# Side-chain edits in a minibinder against a ketosteroid isomerase-related protein

The starting design was a 72-residue minibinder, modelled with its third helix lying against a ketosteroid isomerase-related protein from Variovorax sp. HW608. All structures and binding effects described here were computed, not measured.

Target sequence: MAHTVAEQALIETAKEYLRRVDAGRGDVAELCTDDVEVYFPKFGIAKGKQALFELGSGLFTRVSEISHDQQSLLCVANGDDVVVEGLSRGKTKSGVEWVGGNTPTGRFCNVFHFREGRIDRVHIHLDPDYGGEDRDRFLWGTDRSW

Starting design: SSEFRRFLNRLPPEAQEEIRDIVRRAIENKDDGLAARWLILYLVAKVANLAKENGMSEEDVERFVRAVLEEV

At one end of the interface, binder Asp32, in a loop, formed a salt bridge with target Lys93, while binder Leu34 and Ala35 rested on target Phe60. In the middle, binder Arg37, Trp38, Leu41 and Tyr42 covered a surface running from target Gly24 and Gly26 to Phe53 and Ser57. At the far end, binder Ala45, Lys46 and Asn49 met target Gln50.

## The target helix bearing Phe53 and Phe60

The first variant, Tyr42→Arg, had a far lower predicted affinity than the starting design and was dropped. Tyrosine had lain against target Gln50, Phe53, Glu54 and Ser57. Arginine still touched Phe53 and Glu54 and made a hydrogen bond to Ser57, but lost Gln50. A flexible, charged chain was probably a poor substitute for a broad ring on this surface.

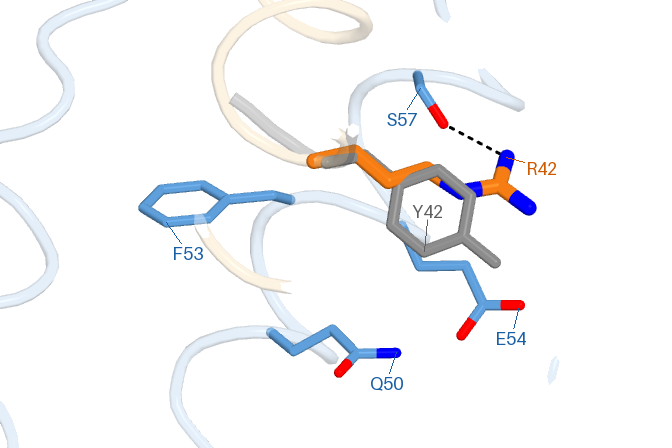
Binder Tyr42→Arg, with the old side chain in gray, the new one in orange, and target Gln50, Phe53, Glu54 and Ser57 in blue. In every panel, a dashed line is a polar contact in that particular model; the text follows the consensus of the predictions, so the two can differ.

With Ala35→Leu, predicted affinity increased, and the edit was carried forward. Alanine had reached only target Phe60, whereas leucine also met Ser57 and Thr61. The larger nonpolar side chain appeared to fill space that a methyl group had left open.

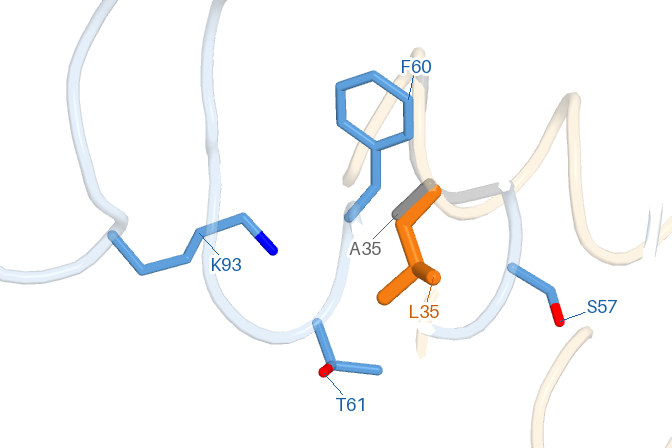
Binder Ala35→Leu beside target Ser57, Phe60, Thr61 and Lys93.

Leu34→Asp came out about level with the best design so far in the prediction and was not kept. Aspartate touched target Phe60 as leucine had, although binder Tyr42 lost contact with target Ser57. That a charge was tolerated suggested little need for a hydrophobic residue here.

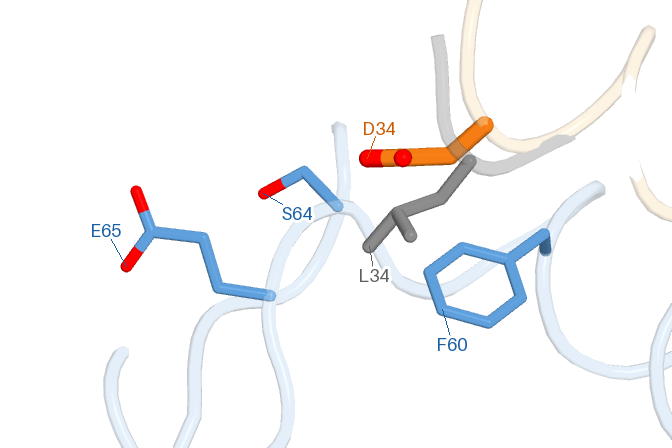
Binder Leu34→Asp with target Phe60, Ser64 and Glu65.

## The target backbone from Gly24 to Gly26

Leu41→Tyr came out ahead in the prediction and became part of the best design so far. Leucine had rested on target Gly26 and Phe53. Tyrosine preserved those contacts, reached Arg25 and hydrogen-bonded to the backbone of Gly24 and Gly26, while binder Trp38 and Tyr42 lost touch with target Ser57. Glycine leaves its backbone relatively accessible, which plausibly suited a ring tipped with a hydroxyl group.

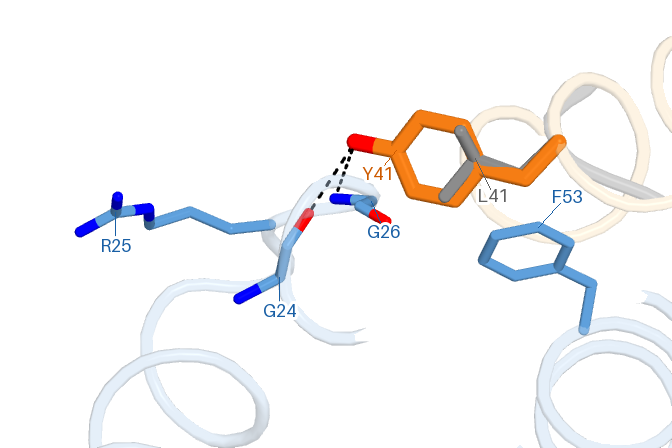
Binder Leu41→Tyr near target Gly24, Arg25, Gly26 and Phe53.

Predicted affinity decreased sharply with Tyr41→Ile, so tyrosine stayed. Isoleucine still touched target Gly26 and Phe53 but gave up Arg25 and the backbone hydrogen bonds. Binder Arg37 also lost a hydrogen bond to target Gly24, though Trp38 regained target Ser57. Nonpolar packing alone did not seem to replace what tyrosine supplied.

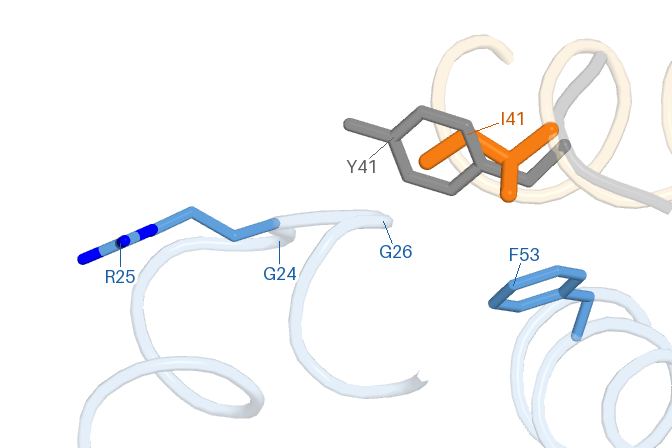
Binder Tyr41→Ile with target Gly24, Arg25, Gly26 and Phe53.

## The binder's first helix and positions 36 and 37

Phe7→Leu left predicted affinity essentially unchanged and was not adopted. The position lay in the binder's first helix, where neither side chain made lasting contact with the target.

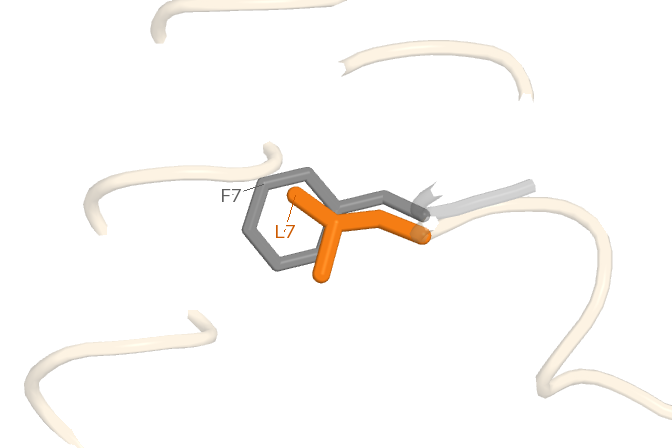
Binder Phe7→Leu, with no target residue near enough to draw.

The charge reversal Arg5→Glu likewise made little difference to the prediction and was set aside. Neither residue engaged the target steadily from this part of the first helix, so the charge had no evident partner there.

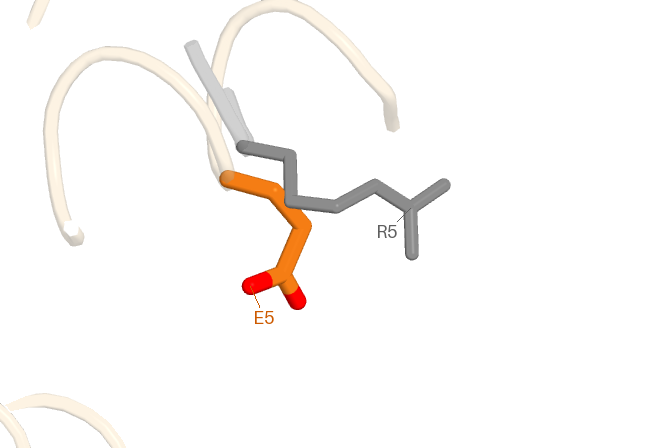
Binder Arg5→Glu, too far from the target for any of its residues to appear.

For Ala36→His, predicted affinity was again about the same, and alanine was retained. Although position 36 belonged to the third helix, neither residue held a contact with the target, and the added bulk presumably pointed away from it.

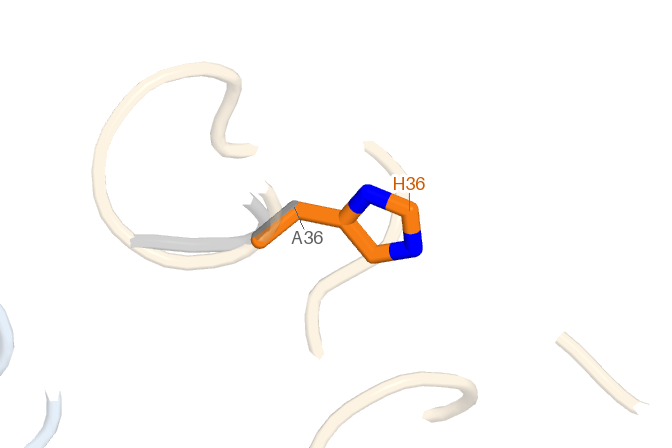
Binder Ala36→His, with no target residue within drawing range.

Arg37→Met finished roughly even in the prediction and was not carried forward. Arginine had lain against target Gly24 and hydrogen-bonded to the backbone of Ala23 and Gly24; methionine only grazed Gly24. Hydrogen bonds at an interface edge compete with water, which may explain why these could be lost so cheaply.

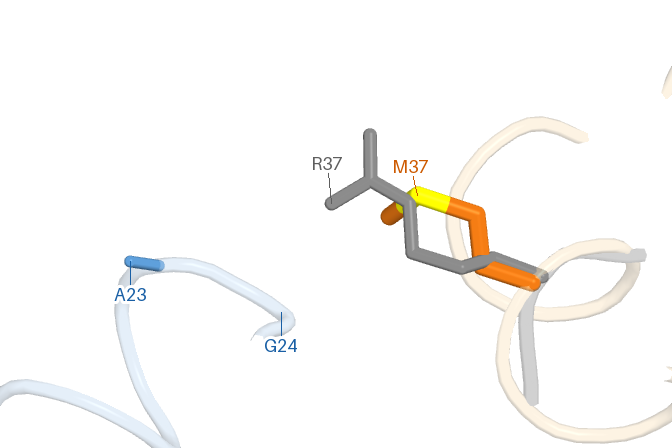
Binder Arg37→Met next to target Ala23 and Gly24.

## The contact face of the binder's third helix

Leu35→Asp lowered predicted affinity, and leucine was kept. Aspartate still touched target Phe60 and Thr61 but lost Ser57. It formed a salt bridge with target Lys93 while binder Asp32 lost its own, so the ion pair had merely moved. Binder Trp38 gained contact with target Val28 and Ser57, and Tyr42 with target Gln50, but this apparently did not repay the cost of placing a charge against Phe60.

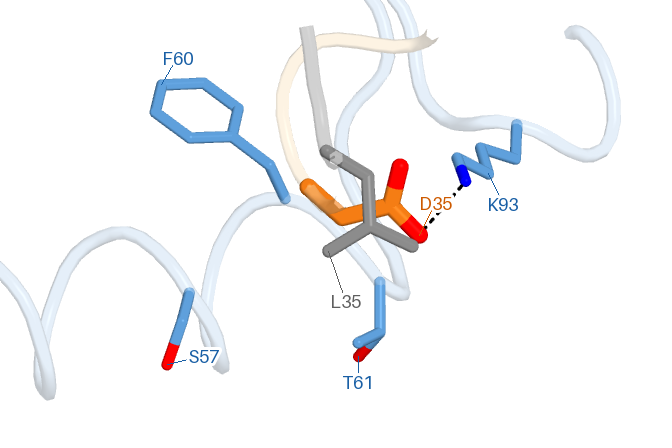
Binder Leu35→Asp among target Ser57, Phe60, Thr61 and Lys93.

The Tyr41→Lys variant came out far behind in the prediction and was discarded. Like isoleucine, lysine met target Gly26 and Phe53 without reaching Arg25 or bonding to the backbone. Binder Trp38 and Tyr42 picked up target Ser57, and Tyr42 also Gln50, without making up the difference. A long chain with a polar tip seemed insufficient, perhaps because tyrosine's rigid ring was what held its hydroxyl in place.

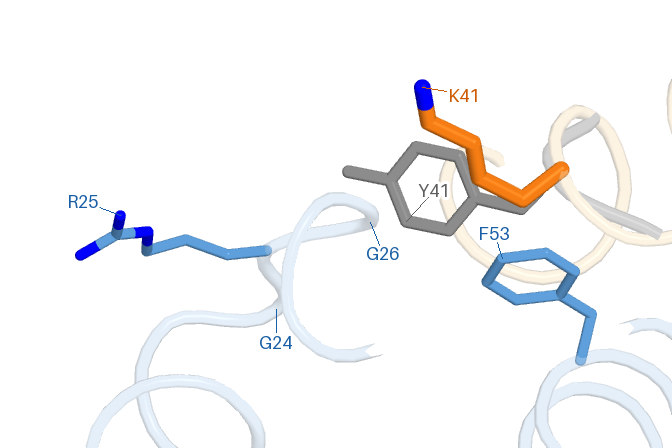
Binder Tyr41→Lys beside target Gly24, Arg25, Gly26 and Phe53.

With Leu34→Ser + Trp38→Leu + Tyr41→Val, predicted affinity was far lower, and none of the edits was kept. Beforehand, Leu34 had touched target Phe60, Trp38 had spanned target Gly24, Phe53, Gly56 and Phe60, and Tyr41 had bonded to the target backbone. The variant could not be placed reliably on the target, so its contacts were unknown. Shrinking the central aromatic residues was a plausible cause, but the loss could not be assigned to any one edit.

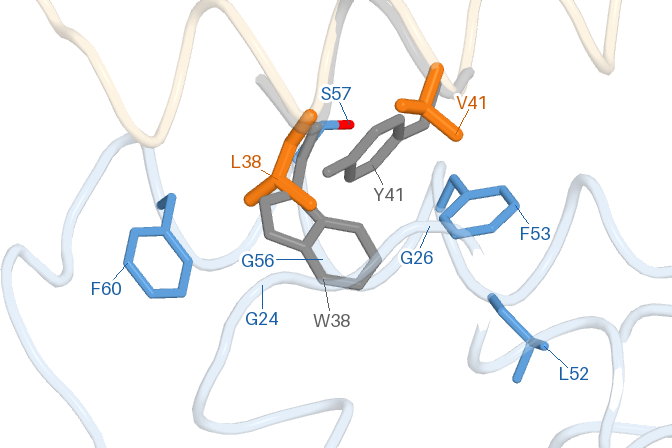
Binder Trp38→Leu + Tyr41→Val with target Gly24, Gly26, Leu52, Phe53, Gly56, Ser57 and Phe60.

Predicted affinity held roughly steady with Leu34→Gln, which was not retained. Glutamine took over leucine's contact with target Phe60, while binder Trp38 gained target Ser57 and Arg37 lost its hydrogen bond to target Gly24. As with aspartate, position 34 appeared to accept a polar residue.

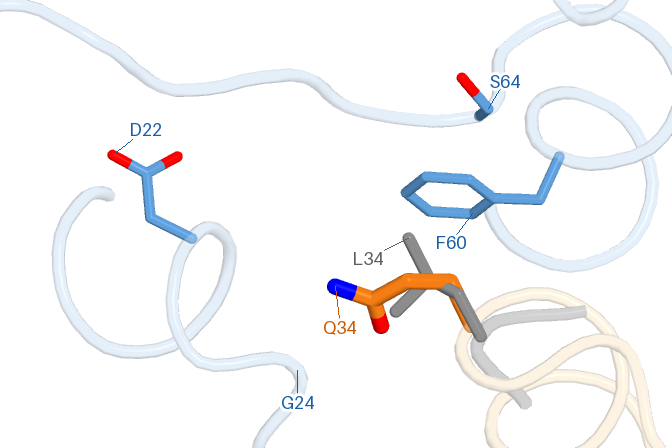
Binder Leu34→Gln with target Asp22, Gly24, Phe60 and Ser64.

Leu34→Met + Tyr42→Phe + Asn49→Leu gave a higher predicted affinity, and all three edits entered the best design so far. Methionine added target Gly24 to the existing Phe60 contact. Phenylalanine met target Gln50 as well as Phe53 and Glu54, the only residues Tyr42 had been touching by then. Leucine replaced asparagine's hydrogen bond to Gln50 with packing against the same residue. Broader nonpolar coverage may have helped, although none of the edits was tested alone.

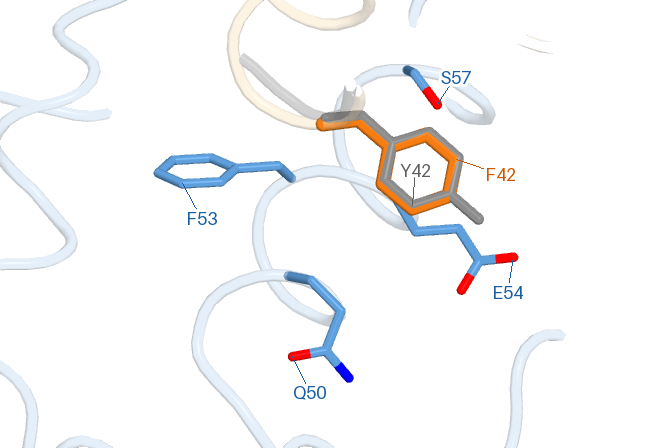
Binder Tyr42→Phe alongside target Gln50, Phe53, Glu54 and Ser57.

## The ends of the interface

Under Leu35→Phe, predicted affinity decreased, so leucine remained. Both side chains touched target Ser57, Phe60 and Thr61, and the contacts therefore did not explain the result. The ring may have been too bulky or rigid for a space that accommodated leucine.

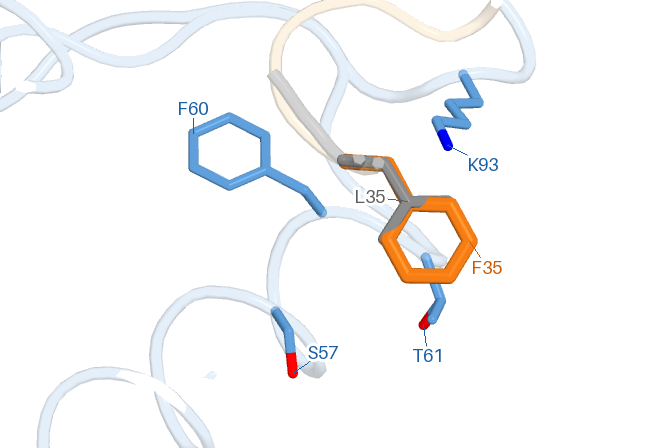
Binder Leu35→Phe near target Ser57, Phe60, Thr61 and Lys93.

Leu49→Phe came out neither clearly ahead nor behind in the prediction and was left out. Either residue rested on target Gln50 alone, and the larger ring found no further partner at this end of the helix.

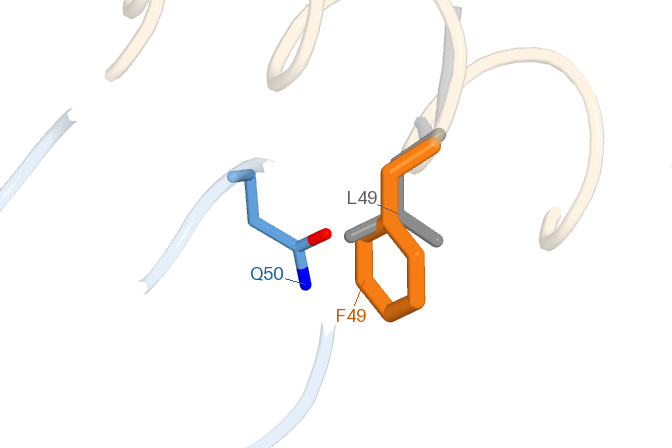
Binder Leu49→Phe beside target Gln50.

Asp32→Trp brought a large decrease in predicted affinity, and aspartate was kept. From the binder's loop, tryptophan could lie against target Lys93 but could not reproduce aspartate's salt bridge to it. Charge pairing seemed to matter more here than added surface.

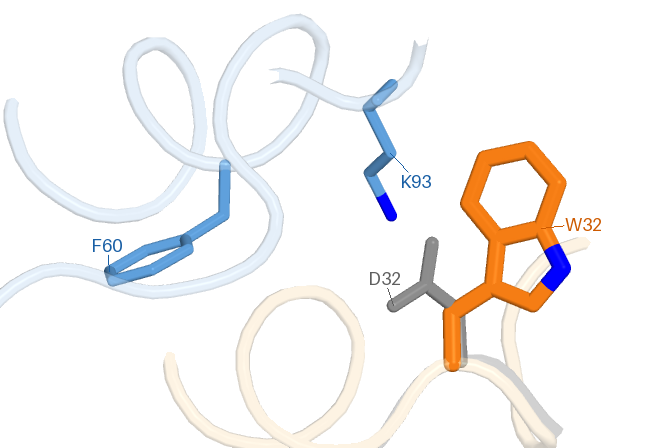
Binder Asp32→Trp with target Phe60 and Lys93.

## The interface as a whole

The best design overall carried Leu34→Met + Ala35→Leu + Leu41→Tyr + Tyr42→Phe + Asn49→Leu. Its predicted affinity was far higher than that of the starting design, and its interface was modelled with confidence.

Final design: SSEFRRFLNRLPPEAQEEIRDIVRRAIENKDDGMLARWLIYFLVAKVALLAKENGMSEEDVERFVRAVLEEV

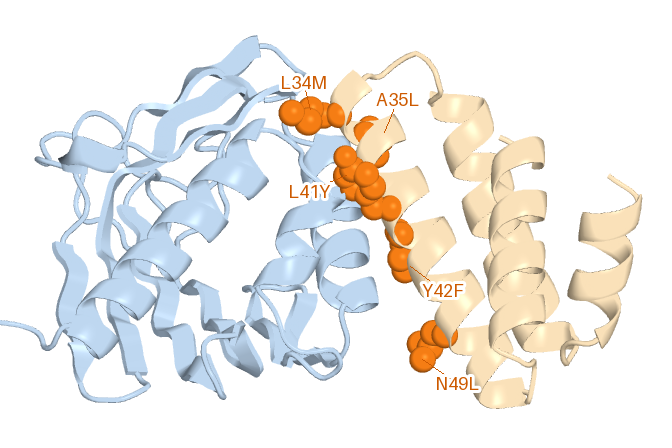
The whole final complex, with the target in pale blue, the binder in pale orange, and side chains that differ from the start as orange spheres.

The predictions favored a helix with an aromatic center laid across target Phe53 and the neighboring glycines. At binder position 41 they preferred tyrosine, which both packed and hydrogen-bonded to the target backbone, over leucine, isoleucine or lysine. Position 42 fared well with an aromatic ring and poorly with arginine. Trp38 bridged target Phe53 and Phe60 and appeared worth keeping, although it was never edited alone.

Toward target Phe60 and Lys93, the predictions favored a medium-sized aliphatic side chain at binder position 35, where leucine surpassed alanine, aspartate and phenylalanine, and an acidic residue at position 32. Binder positions 34, 37 and 49 tolerated the single edits tried, as did 5, 7 and 36 outside the contact face. By these predictions, the changes to avoid were stripping the central aromatic rings, placing a charge at 35, 41 or 42, and trading the salt bridge to target Lys93 for bulk.